# Designing a nanobody against UPF0235 protein BWX66_01498

The target is the bacterial UPF0235 protein BWX66_01498.

Target sequence: MSWIEQRNDGVVVLISVRPRASRSAVTGISGGRLRVEVNSAPQDGEATRQALETLAKAVGAKASDATLLQGATNRHKVVFIAGVQVDECKKRLGID

Starting nanobody, numbered sequentially along the chain: EVQLVESGGGLVQAGGSLRLSCVASGIIISTANLAWYRQPPGNERDWVATISNRVPLYADSVKGRFTVSRDNAKNTLYLQMNSLEPEDTATYYCWDQQHNIWGQGTLVTVSS

This is the structural model for those sequences.
Amino acid sequence: MSWIEQRNDGVVVLISVRPRASRSAVTGISGGRLRVEVNSAPQDGEATRQALETLAKAVGAKASDATLLQGATNRHKVVFIAGVQVDECKKRLGID
Amino acid sequence: EVQLVESGGGLVQAGGSLRLSCVASGIIISTANLAWYRQPPGNERDWVATISNRVPLYADSVKGRFTVSRDNAKNTLYLQMNSLEPEDTATYYCWDQQHNIWGQGTLVTVSS
Repeated sequence: MSWIEQRNDGVVVLISVRPRASRSAVTGISGGRLRVEVNSAPQDGEATRQALETLAKAVGAKASDATLLQGATNRHKVVFIAGVQVDECKKRLGID
Repeated sequence: EVQLVESGGGLVQAGGSLRLSCVASGIIISTANLAWYRQPPGNERDWVATISNRVPLYADSVKGRFTVSRDNAKNTLYLQMNSLEPEDTATYYCWDQQHNIWGQGTLVTVSS
């Protein structure tokens, strides 16, 4: 599976969440997954919440449009983002 | 305080149906992003279905068999499960994404 694919009115994105970063940002692709750095600790679901928010903003979507599909307790996650297209996401992220 | 309580699980034969309920308190379910997940024995929690203010989404493995819905008057999320198969055996959880709150889960066992 590609790191991003079109599904319905949105995209499915494979990510890897890296907690304890100096700030929250999407930082590139490694190992077939989009890296999402967050500044929170990994506990209490805050890292997940920040990762979804960071990813959504980076592709021009609202945090409320991002849904975790897999990886609730795993740094490797599958996320659906409603209302965006693959090509637009790649342009916003600067990734071909 | 946000709480989610699942119910409706049980033992059912393959081909059968069950309806799960998730009663919410401390949130307004009509505006929440809510999902059903399931955890098969010995496995991670897998996404099943999501309901938000957009068209509901389903995992490929349950598409056409499961329907997620909500009753705003009862502040309750439902999962209607039809044509159940043994691989649907799992503990089913509802999840409030915004608050990262899980319910306690309800066990569904599908016998062949």

All structures here, and the effect of every substitution, are inferred from computer predictions of the complex rather than measured.

## The binder's CDR2

Q: With the starting nanobody as the parent sequence, what does R54K/L57I do?

A: The pair is predicted to be harmful and is dropped. In the parent sequence, binder R54 forms salt bridges with target D9 and D65 and rests against A82, while binder L57 meets target F80. Lysine keeps the charge and isoleucine the hydrophobicity, yet the variant cannot be placed reliably on the target. Either substitution could be responsible.

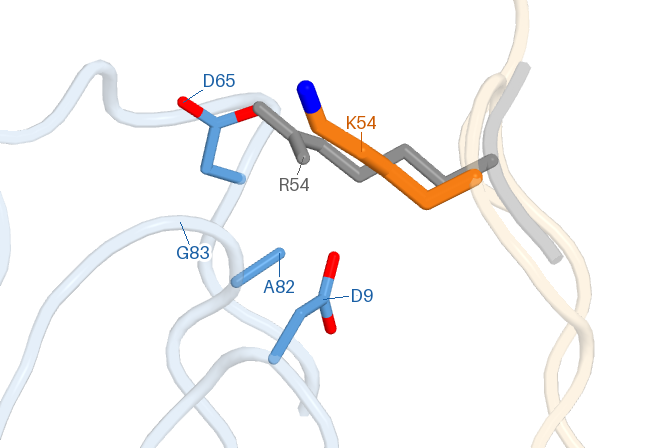
R54K near target D9, D65 and A82, with the old side chain gray, the new one orange and target residues blue. In every panel, a dashed line is a polar contact in that particular model; a bond that most other predictions lack is treated as absent in the text.

Q: How does T50H/L57P fare?

A: It is also predicted to be harmful, so the parent sequence stays. Binder T50 and L57 normally lie against target T67 and F80, respectively, and their replacements have no dependable modelled position. Histidine may be too bulky, or proline may distort the backbone.

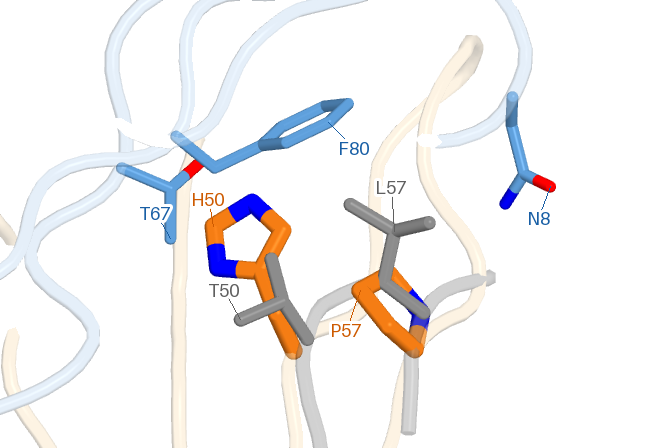
T50H/L57P with target N8, T67 and F80.

Q: What about T50V/L57I?

A: Again the prediction is harmful, and neither substitution is kept. Valine removes the hydroxyl beside target T67, and isoleucine moves a side-chain branch beside target F80. These changes look conservative, but the resulting complex is too uncertain to show which matters.

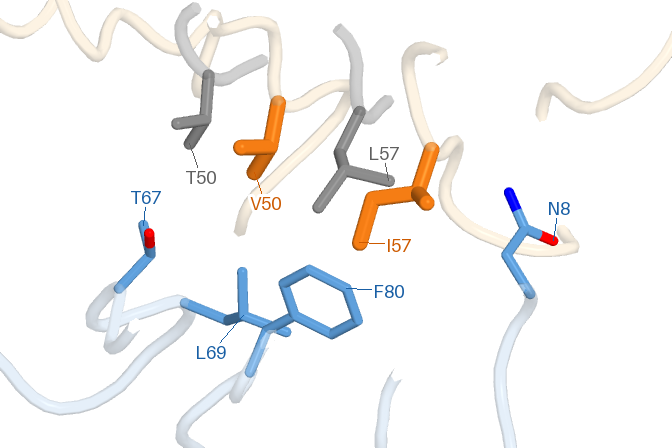
T50V/L57I beside target T67, L69 and F80.

Q: What happens with L57F alone?

A: It is predicted to be very helpful and enters the parent sequence. Where leucine reached target F80, phenylalanine covers both L69 and F80, suggesting that a broad ring fills this hydrophobic patch better. Binder Y37 and W47 gain hydrogen bonds to the backbone of target A72 and L69, respectively. Against target T67, binder N33 gains packing and binder T50 loses it.

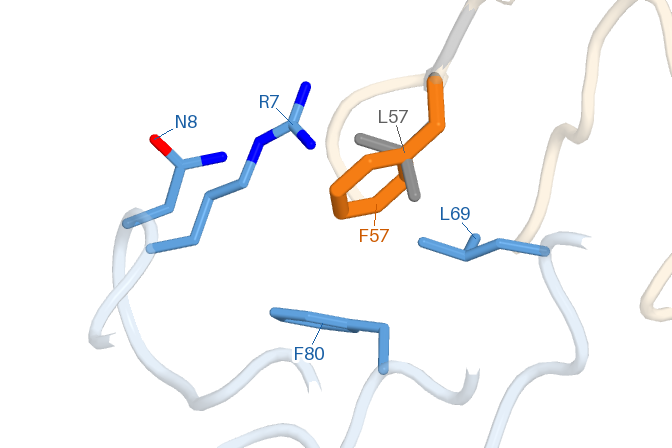
L57F near target L69 and F80, with the old binder laid onto the new pose.

## Across the three CDRs

Q: In CDR3, what is the effect of W95Y/N100F?

A: The effect is predicted to be very harmful, and the pair is discarded. Binder W95 sits against target L68 and A72, and binder N100 against G45 in a target helix. The variant's binding mode is uncertain. A smaller ring at 95 might lose packing, or a large one at 100 might crowd the helix.

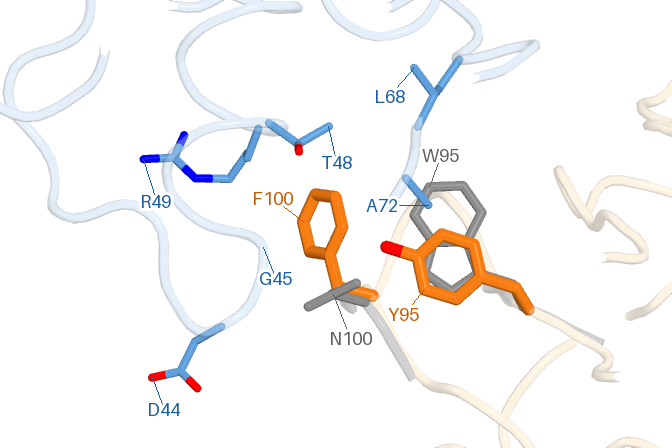
W95Y/N100F with target G45, L68 and A72.

Q: How does T50G/F57Y compare with the parent sequence?

A: This combination is predicted to be very harmful and is left behind. Binder T50 and F57 now both touch target L69, with the ring also meeting target F80. Glycine removes a side chain from this patch and tyrosine adds a polar hydroxyl, but no trustworthy arrangement emerges to separate their effects.

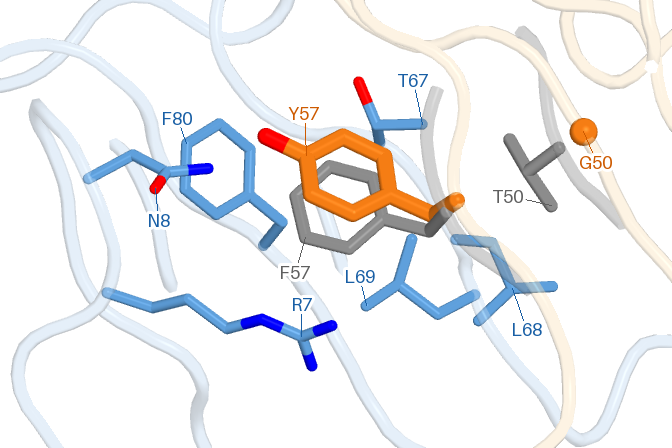
T50G/F57Y near target L69 and F80, with the variant laid onto the earlier design's pose.

Q: What follows from N33A/T50N?

A: A strongly harmful effect is predicted, so the parent sequence stands. Binder N33, in CDR1, touches and hydrogen-bonds to target T67, and an alanine side chain cannot make that bond. Asparagine at 50 puts a more polar group where threonine met target L69. Both are plausible costs, though the new contacts cannot be assigned.

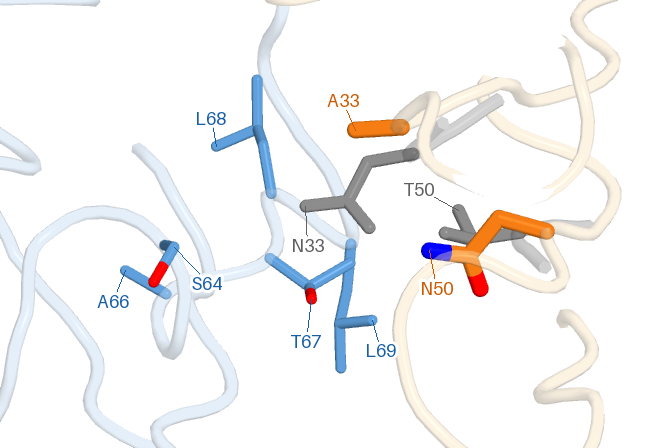
N33A/T50N alongside target A66, T67 and L69.

Q: What does S52N/N100S do?

A: Predicted to be helpful, both substitutions are carried forward. Binder S52 only grazes target T67, whereas the longer asparagine hydrogen-bonds to it. Serine at 100 keeps the contact with target G45. Binder N33 loses packing against target T67, as does binder Q97 against target L68. The new bond may explain the gain, but neither substitution is tested alone.

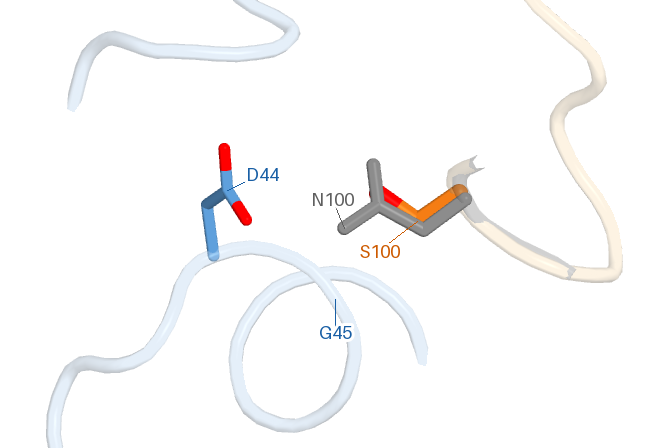
N100S next to target D44 and G45.

## CDR2 and the target surface around F80

Q: How does V55L/P56T turn out?

A: The pair is predicted to be helpful and joins the parent sequence. Binder V55 has no consistent target contact, but the longer leucine reaches target N8 and F80. Binder Y37 also gains a hydrogen bond to the backbone of target G71. Neither proline nor threonine at 56 steadily engages the target, although replacing proline could contribute by changing the loop's shape.

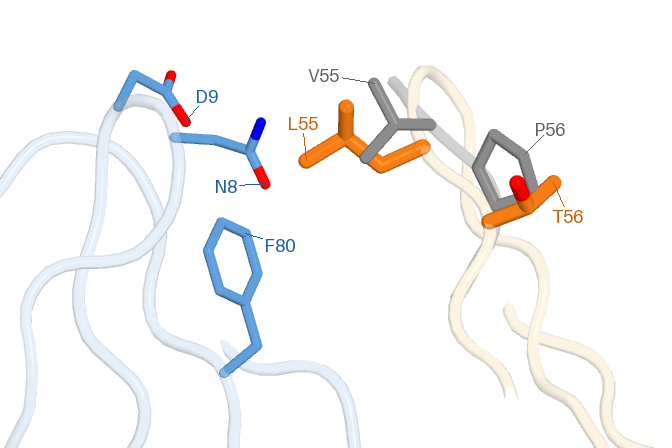
V55L/P56T with target N8, D9 and F80.

Q: What is the result of T50D/L55V?

A: The prediction is very harmful, and the pair is rejected. Aspartate brings a charge to the position touching hydrophobic target L69, while valine shortens the side chain that reached target N8 and F80. Either could hurt, but the variant has no reliable placement to confirm it.

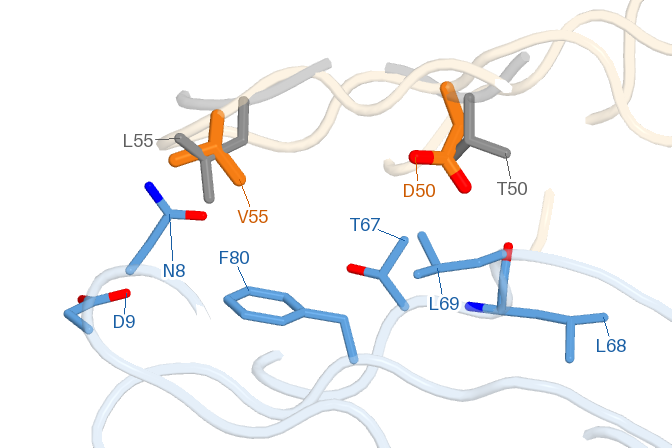
T50D/L55V near target N8, L69 and F80.

Q: What does F57Y do by itself?

A: It is predicted to be very harmful, so binder F57 stays. Tyrosine lies against target L69 and F80 just as phenylalanine does, so the contacts do not explain the result. One possibility is that the added hydroxyl is partly buried without a partner.

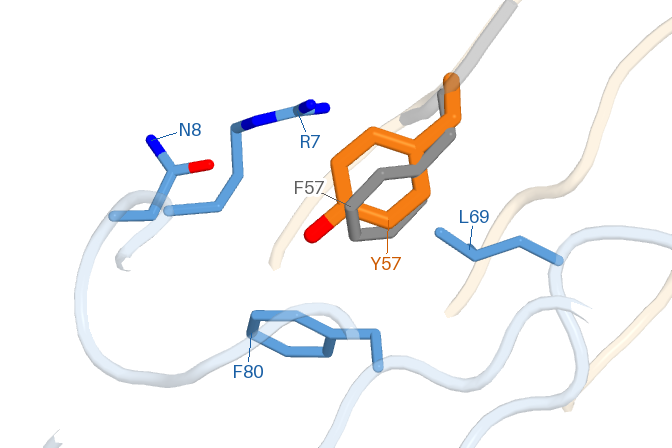
F57Y among target R7, N8, L69 and F80.

Q: And N52D?

A: Aspartate here is predicted to be very harmful and is not adopted. It keeps the hydrogen bond to target T67 and adds packing there. However, binder R54 loses its salt bridge to target D9, binder L55 leaves target N8, and binder N33 loses its current hydrogen bond to the backbone of target A66. Since the two side chains are similar in size, the negative charge probably unsettles these neighbours.

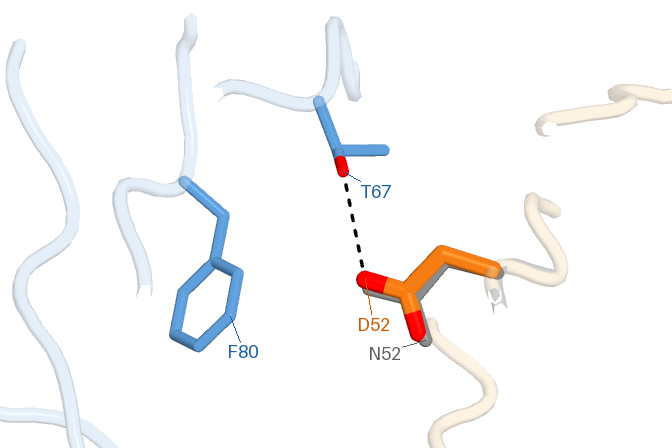
N52D beside target T67 and F80.

## The target strand around T67 and the loop at D9

Q: In CDR3, how does Q97N fare?

A: This shortening is predicted to be very harmful, and glutamine is retained. Binder Q97 hydrogen-bonds to the backbone of target A66 and L68 and nestles against target L52 and T67. Asparagine merely rests on target L68, apparently too short to place its amide for those bonds. Binder N33 also loses its bond to target A66, and binder W95 its packing against target L68. A new bond from binder T50 to the backbone of target L69 does not compensate.

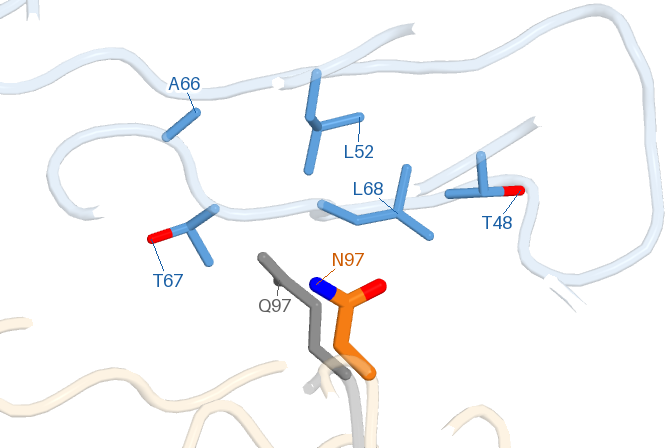
Q97N with target L52, A66, T67 and L68.

Q: What happens with N33S?

A: It is predicted to be harmless but brings no clear gain, so the parent sequence keeps N33. Asparagine bonds to the backbone of target A66 and leans on T67, whereas serine only brushes target T67. Those contacts therefore seem dispensable in this setting.

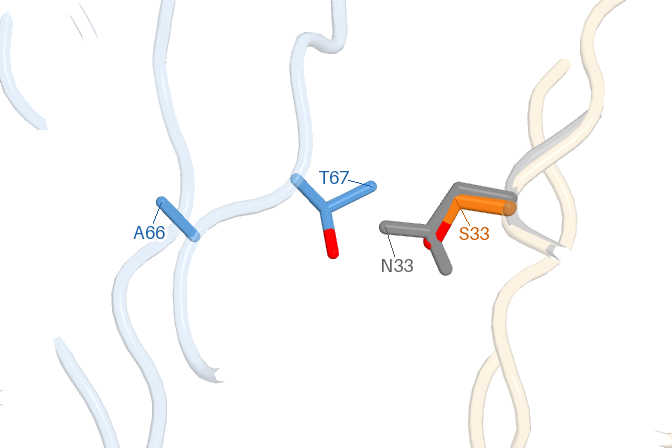
N33S near target A66 and T67.

Q: What is the effect of T50F/L55Y?

A: Together they are predicted to be very harmful and are set aside. Binder F50 touches target T67 as well as L69. Binder Y55 keeps target F80 and trades target N8 for D9 and A82, hydrogen-bonding to D9. Meanwhile, binder N33 and N52 lose their bonds to target A66 and T67. The rings may push their neighbours away from the strand despite making new contacts themselves.

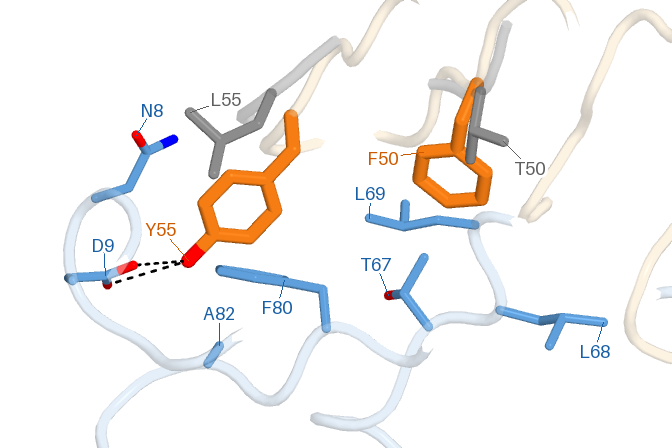
T50F/L55Y with target D9, T67, L69, F80 and A82.

Q: How does Q97V/S100H compare?

A: A very harmful outcome is predicted, leaving the parent sequence unchanged. The complex is too uncertain for its contacts to be read. Valine lacks the amide that suits the backbone of target A66 and L68, a likely cost given Q97N. Histidine may also matter, as it adds bulk where serine only skims target G45.

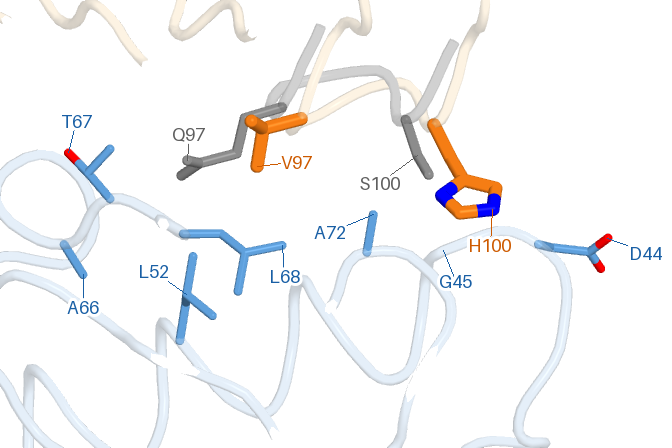
Q97V/S100H near target G45, L52, A66 and L68.

Q: What does R54H do?

A: The substitution is predicted to be harmless, with about the same result as the parent sequence, and is not carried forward. The salt bridge from binder R54 to target D9 becomes a hydrogen bond from histidine. A polar partner for this aspartate thus appears sufficient.

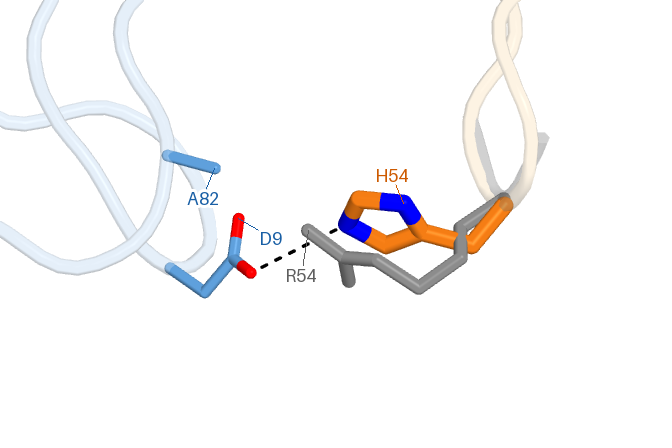
R54H beside target D9 and A82.

## The whole interface

The best design carries S52N/V55L/P56T/L57F/N100S, a combination predicted to be very helpful relative to the starting nanobody.

Final sequence: EVQLVESGGGLVQAGGSLRLSCVASGIIISTANLAWYRQPPGNERDWVATINNRLTFYADSVKGRFTVSRDNAKNTLYLQMNSLEPEDTATYYCWDQQHSIWGQGTLVTVSS

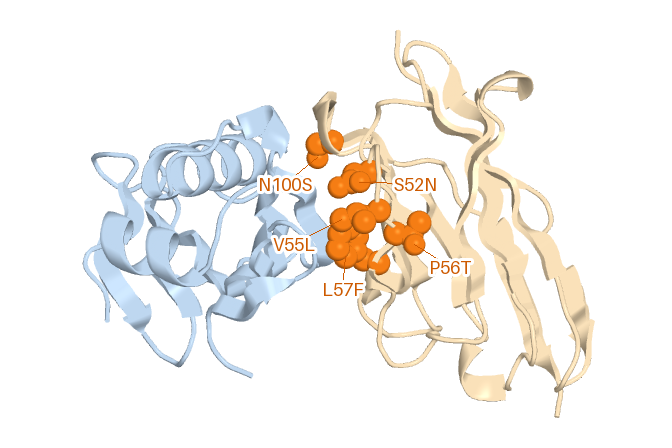
The final complex, with the target pale blue, the binder pale orange and side chains that differ from the start as orange spheres.

The predictions favor a binder that hydrogen-bonds along the target backbone from A66 to A72 and covers the hydrophobic patch at target L69 and F80. The clearest preferences are phenylalanine at binder position 57 for that patch, glutamine at 97 to reach the backbone, and neutral asparagine over aspartate at 52 for target T67. Binder Y37, W47, W95 and W102 supply aromatic contacts along target L68 to T73, though none is tested individually.

Paired substitutions suggest, less firmly, that the binder should have leucine at 55 to reach target N8 and F80, a compact threonine at 50 and a small residue at 100. There is more freedom at binder positions 33 and 54, which accept serine and histidine, respectively.

The predictions disfavor a ring hydroxyl at binder position 57, a negative charge at 52 and a shorter side chain at 97. Every replacement of binder T50 is also predicted to be harmful, although each comes with a second substitution.